Biochemist: The starting design is an antibody Fv against ClpS, the ATP-dependent Clp protease adapter protein, from an unclassified Candidatus Pelagibacter.

Target: MNNLLKLPKNIRKKKINAPKKIALYLLNDDFTSMDFVVKILIMYFNKHNHEAEKLMIKVHTYGKALCGIYSLDIGITKRNAVNKYSRDNSYPLKCISKKI

Starting design: VH: EVQLVESGGGLVKPGGSLRLSCAASGYSSSNKATHWVRQAPGKGLEWIGYIHTNSGFPHYNEKFKTRFTISVDKAKNSAYLQMNSLRAEDTAVYYCTRAEYDKRAFDYWGQGTLVTVSS VL: DIQMTQSPSSLSASVGDRVTITCRASEDIEDGLAWYQQKPGKVPKLLIYDASKLQTGVPSRFSGTGSGTDYTLTISSLQPEDVATYFCQQYLMYPRTFGQGTKLEIK

Predicted complex (target, then binder):
Amino acid sequence: MNNLLKLPKNIRKKKINAPKKIALYLLNDDFTSMDFVVKILIMYFNKHNHEAEKLMIKVHTYGKALCGIYSLDIGITKRNAVNKYSRDNSYPLKCISKKI
Amino acid sequence: EVQLVESGGGLVKPGGSLRLSCAASGYSSSNKATHWVRQAPGKGLEWIGYIHTNSGFPHYNEKFKTRFTISVDKAKNSAYLQMNSLRAEDTAVYYCTRAEYDKRAFDYWGQGTLVTVSS
Amino acid sequence: DIQMTQSPSSLSASVGDRVTITCRASEDIEDGLAWYQQKPGKVPKLLIYDASKLQTGVPSRFSGTGSGTDYTLTISSLQPEDVATYFCQQYLMYPRTFGQGTKLEIK
Repeated sequence: MNNLLKLPKNIRKKKINAPKKIALYLLNDDFTSMDFVVKILIMYFNKHNHEAEKLMIKVHTYGKALCGIYSLDIGITKRNAVNKYSRDNSYPLKCISKKI
Repeated sequence: EVQLVESGGGLVKPGGSLRLSCAASGYSSSNKATHWVRQAPGKGLEWIGYIHTNSGFPHYNEKFKTRFTISVDKAKNSAYLQMNSLRAEDTAVYYCTRAEYDKRAFDYWGQGTLVTVSS
Repeated sequence: DIQMTQSPSSLSASVGDRVTITCRASEDIEDGLAWYQQKPGKVPKLLIYDASKLQTGVPSRFSGTGSGTDYTLTISSLQPEDVATYFCQQYLMYPRTFGQGTKLEIK
């Protein structure tokens, strides 16, 4: 149980060593179906249907879309899982990561 | 092997319109996209936009969005570029292109069709 | 829009020379880069995709390297048939954009 009198000083000044974050993007390609992109966004990025459809449209219109920001370990695991699942379903859909 | 053939180019006066066709043969994937790229004489390449043959939903380089329309006829395995309000700077060879599976780069190019916009 | 800047605009080299052409993107393109060769009077032909992957049927003297914003096409030993204009192209984002081209000639 943390002591509240000790906690405020350290917490208020801790931003110096914030954990690294990683941004995940889906890239558009000429072969992956729109429905599969929506499925990925729901299954792996916890988007609701309407939000997933909006992001899928963004992938198509801009070439990529931000799908979420995660801690480094979670983000890398999720990127690899999305890419593996895509290949297992015979789609070339690519998820990339960028440290922020 | 994929083969792409453009047609419909020609001479047109400024302010006129032309419709280009891109006929594809050699495979029947419903998830393929057709891109349009142009090259002014002696100049570089410029991407115009693309369309998925299955969905028929087009995407444009913003530069062309108000004057050019991309469409598809899935039954004919053909894509079209409708060009309106043509200007002298639209003079170019117009190509249609496609990518093979697992590529985003263009590995299939048609022979091109020349559009000349001149008084 | 991501701008692609090639250098040099033109160059002359002798048969057997090592030739390099560079391409700089205005922002990180995550290896979403292709190199095309366009011989005089011909349509563009894909040489390299994903920055470093050699297209089927392209001679092994062609190679691509680089990452981030800086990419290089190398011809290890120039041949007479390599006279062409070379273009880079990014495909990370729309609009897809091309470099302005590099015209390669034989001395």

How does it sit?

Structural biologist: Every structure and outcome here is computed, with no experiment behind it. Numbering runs sequentially along each chain; binder residues carry VH or VL, and the rest are the target's.

VH H35 hydrogen-bonds to the target's D30, and VH Y50 to N28 and H60. VH Y101 rests against F31 and P92. VL Y94 pairs backbones with Y62, while VL L92 meets L27.

Biochemist: VH E100 only grazes F31. Is VH E100->A predicted to harm binding?

Structural biologist: No, it is likely beneficial, and this variant becomes the parent for further mutations. Alanine also just grazes F31, so contacts don't explain the gain.

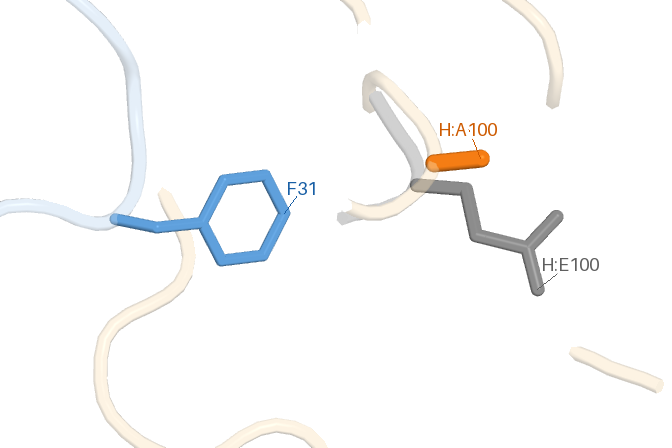
VH E100->A beside target F31, with the old side chain gray, the new one orange and the target blue. These views use one predicted model apiece and draw its polar contacts as dashes; the discussion ignores those that don't recur across predictions.

Biochemist: VL L92 touches L27 and K64; VL Y94 hydrogen-bonds to N28 and lies against Y62 and G63. Would VL L92->V with VL Y94->S bind more weakly or more strongly?

Structural biologist: More weakly, by prediction. Valine keeps only K64. Serine holds Y62 and bonds to the T61 backbone, but loses N28 and G63. Reduced packing probably outweighs a new salt bridge from VL E30 to K64.

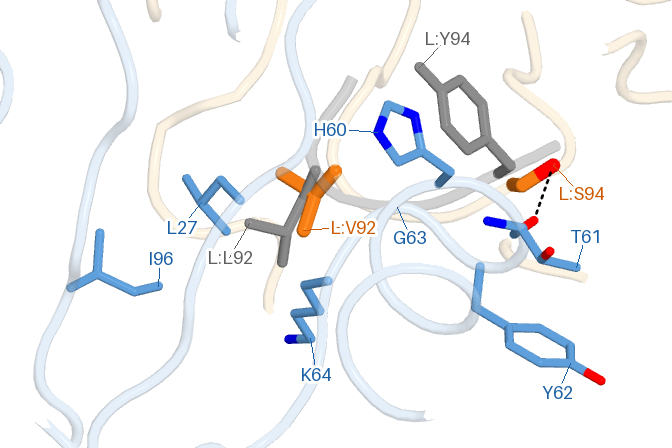
VL L92->V and VL Y94->S near target L27, T61, Y62 and K64.

Biochemist: VH Y50 bonds to N28 and H60, VH H52 touches D30 and H60, and VH Y101 meets F31, P92 and the S90 backbone. Do VH Y50->A, VH H52->F and VH Y101->G together strengthen binding?

Structural biologist: No, predicted binding gets far weaker. No reliable pose emerges, so new contacts are unknown. Removing both tyrosines plausibly strips away too much interface.

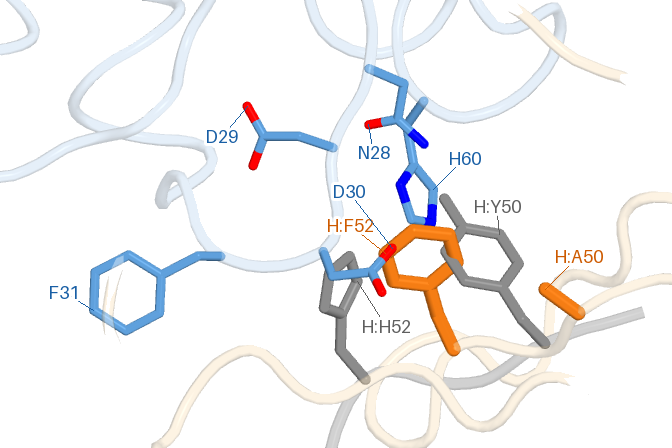
VH Y50->A and VH H52->F near target N28, D30 and H60.

Biochemist: VH K32 leans on F31, and VH R104 on D29, near the like-charged K94. Is VH K32->E with VH R104->N an upgrade?

Structural biologist: No, a predicted downgrade. Both replacements keep their packing partners, and the apparent repulsion disappears, so these contacts offer no clear explanation.

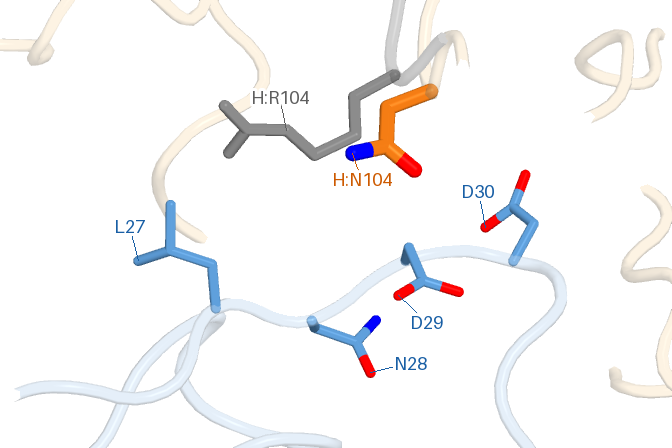
VH R104->N near target L27, N28, D29 and D30.

Biochemist: VH A99 hardly reaches D30 and F31, while VL Y94 contacts N28, Y62 and G63. Would VH A99->T with VL Y94->F hurt the grip?

Structural biologist: No, the modelled grip improves greatly, and this becomes the parent. Threonine hydrogen-bonds to D30. Phenylalanine gives up the N28 hydrogen bond but keeps the backbone pairing and nestles against N28 and H60 through G63. VH F57 also gains a backbone bond to H60. A partner for the carboxylate and broader ring packing may both contribute.

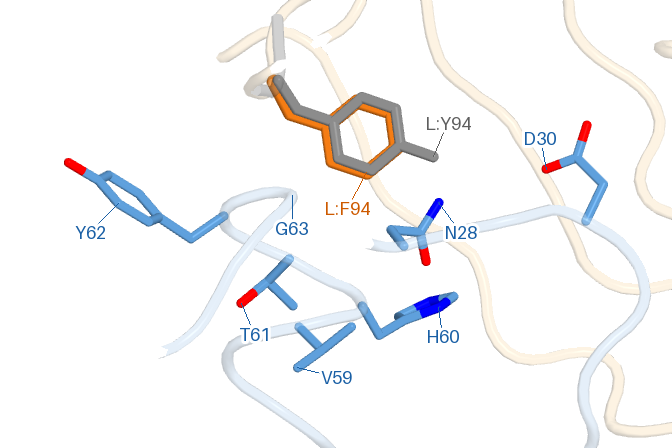
VL Y94->F near target N28, H60, T61, Y62 and G63.

Biochemist: VH Y50 bonds to N28 and H60, and VH T99 to D30. Is VH Y50->L with VH T99->G likely to be harmful?

Structural biologist: Yes, the predicted harm is large. Leucine makes no lasting contact, glycine only brushes D30 and F31, and VL F94 loses H60 and T61. Neither new residue has a hydroxyl, which probably matters on this polar patch.

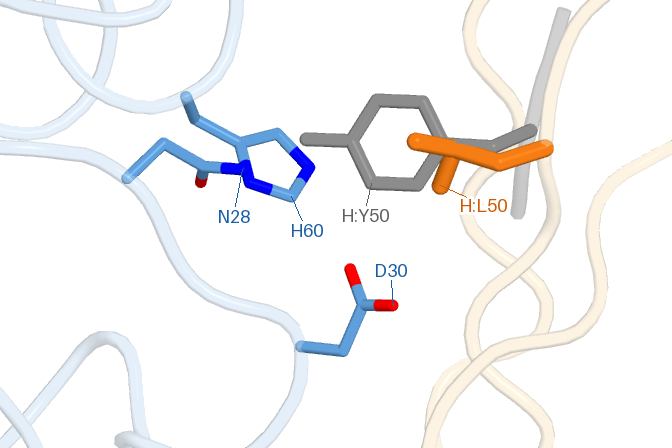
VH Y50->L near target N28, D30 and H60.

Biochemist: VH A100 skims F31, and VL L92 touches L27 and K64. Would VH A100->E with VL L92->F bind more weakly or more strongly?

Structural biologist: Far more weakly, the prediction says, with no dependable pose. This reverses an earlier gain, and the ring may crowd the leucine's site, but their effects can't be separated.

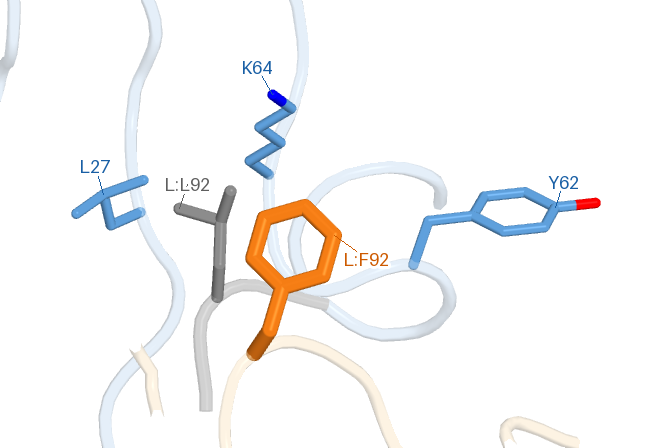
VL L92->F near target L27, Y62 and K64.

Biochemist: VL D28 brushes K98, VL E30 salt-bridges to K98 and touches I96, and VL L92 meets L27 and K64. Do VL D28->Q, VL E30->P and VL L92->E strengthen binding?

Structural biologist: No, computed binding falls sharply. Glutamine and proline make no stable contact, and the new glutamate only skims the surface. Losing the K98 bridge and nonpolar packing probably outweighs a new bridge from VL D31 to K94.

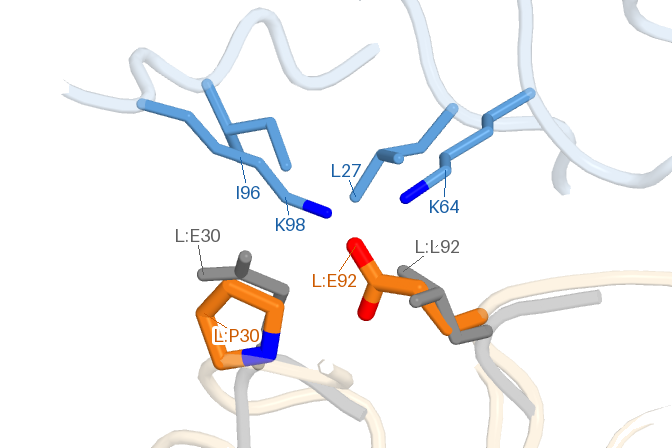
VL E30->P and VL L92->E near target L27, K64, I96 and K98.

Biochemist: VH Y101 contacts F31, P92 and the S90 backbone; VL L92 sits against L27 and K64. Is VH Y101->V with VL L92->Y an upgrade?

Structural biologist: No, a large predicted downgrade, without a trustworthy pose. Valine may be too short and tyrosine too bulky, though neither is tested alone.

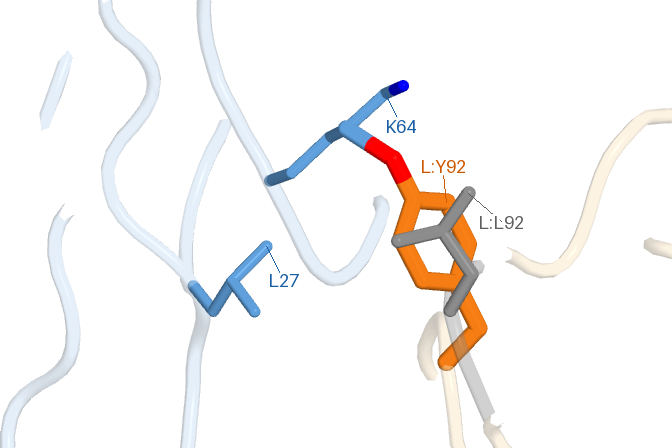
VL L92->Y near target L27 and K64.

Biochemist: VL R96 makes only glancing contact with N28. Would VL R96->L hurt the grip?

Structural biologist: Yes, it is expected to weaken it. Leucine has no persistent contact, and the VH F57 backbone loses its bond to H60. The arginine may help position neighboring loops.

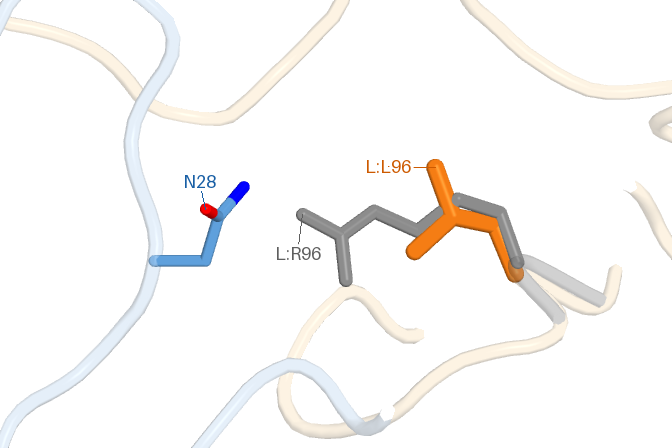
VL R96->L near target N28.

Biochemist: VH N31 touches F31, VH H52 touches H60, and VL G32 has no regular partner. Are VH N31->V, VH H52->R and VL G32->Q likely to be harmful?

Structural biologist: No, they are predicted to help, and all carry into the new parent. Valine keeps F31. Arginine keeps H60 and hydrogen-bonds to the backbones of D29 and T32. Glutamine reaches L27, and VL D50 gains a salt bridge to K94. Longer reach plausibly helps, but no single mutation can take the credit.

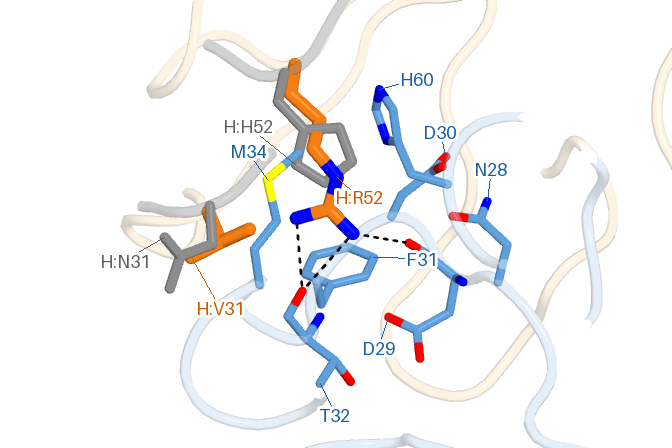
VH N31->V and VH H52->R near target D29, F31, T32 and H60.

Biochemist: VH R52 now holds those backbones, and VL L92 touches K64. Would VH R52->F with VL L92->S bind more weakly or more strongly?

Structural biologist: More weakly, as modelled. Phenylalanine lies against D30 and H60, serine bonds to K64, and salt bridges form to K64 and K98. These apparently cannot replace arginine's backbone bonds and leucine's packing.

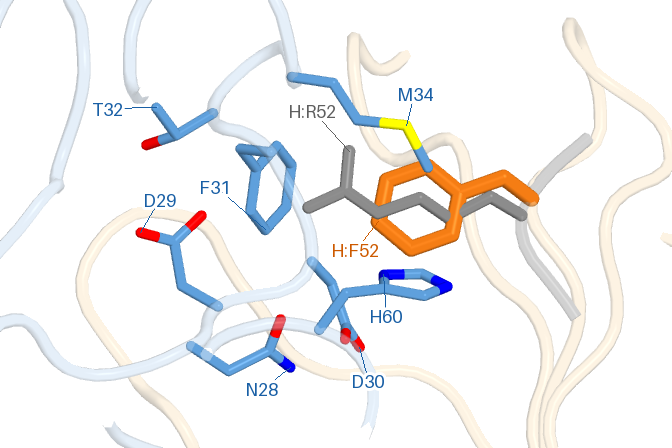
VH R52->F near target D29, D30, T32 and H60.

Biochemist: VH K32 now just brushes D30, and VH D107 has no consistent target contact. Does VH K32->G with VH D107->A strengthen binding?

Structural biologist: No, predicted binding stays about the same, so the parent stays. Glycine grazes D30 and F31, and some H60 contacts from VH Y50 and VH R52 drop out. Neither replaced side chain seems essential.

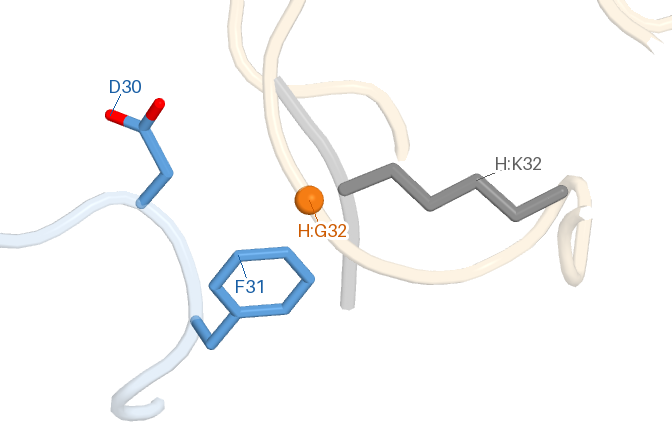
VH K32->G near target D30 and F31.

Biochemist: VH Y50 bonds to N28 and H60 and rests against the latter. Is VH Y50->P an upgrade?

Structural biologist: No, a computed downgrade. Proline makes no sustained contact, and VH R52, VH T99 and VL M93 each lose some packing. This supports an anchoring role for tyrosine, although proline may also distort the backbone.

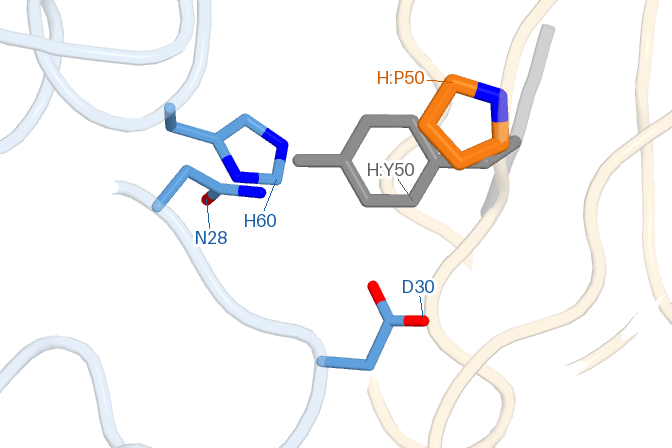
VH Y50->P near target N28, D30 and H60.

Biochemist: VH K32 has that faint D30 contact. Would VH K32->G alone hurt the grip?

Structural biologist: No, predicted binding holds steady, and the parent is kept. Glycine skims D30 and F31, while VH T99 loses its packing against D30. The lysine probably contributes little here.

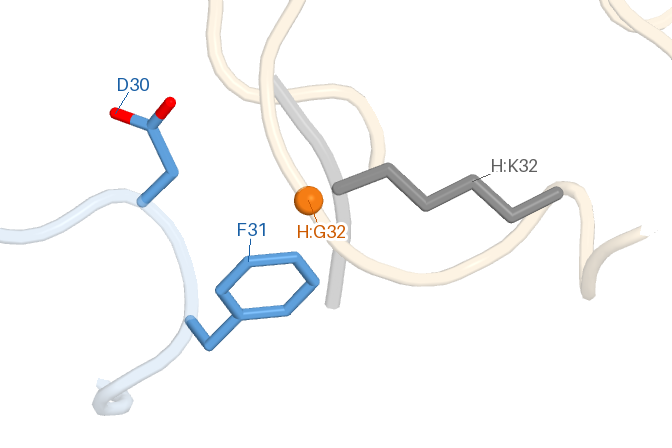
VH K32->G beside target D30 and F31.

Biochemist: Which design comes out best?

Structural biologist: The one carrying VH N31->V, VH H52->R, VH A99->T, VH E100->A, VL G32->Q and VL Y94->F. It is predicted to bind far better than the start, with a confidently modelled interface.

Final design: VH: EVQLVESGGGLVKPGGSLRLSCAASGYSSSVKATHWVRQAPGKGLEWIGYIRTNSGFPHYNEKFKTRFTISVDKAKNSAYLQMNSLRAEDTAVYYCTRTAYDKRAFDYWGQGTLVTVSS VL: DIQMTQSPSSLSASVGDRVTITCRASEDIEDQLAWYQQKPGKVPKLLIYDASKLQTGVPSRFSGTGSGTDYTLTISSLQPEDVATYFCQQYLMFPRTFGQGTKLEIK

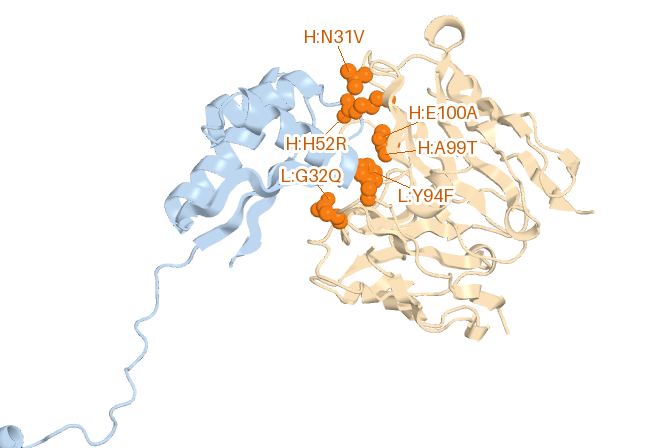
The final complex, with the target pale blue, the binder pale orange and side chains that differ from the start as orange spheres.

Biochemist: What does this target want from a binder?

Structural biologist: The predictions favor hydrogen-bond donors facing the target's N28 to T32 loop: VH H35, VH Y50, VH R52 and VH T99. They favor aromatic packing around it, with VH Y50 against H60, VL F94 along H60 to G63, and VH Y101 against F31 and P92. The best model also places acidic VL E30 and VL D50 opposite K98 and K94, and a medium-sized nonpolar residue, VL L92, against K64.

They prefer alanine to glutamate at VH 100, and argue against proline at VH 50 or leucine at VL 96. More tentatively, since those mutations come in combinations, they disfavor shrinking VH Y101 or VH R104, serine at VL 94, and smaller, acidic or aromatic replacements for VL L92.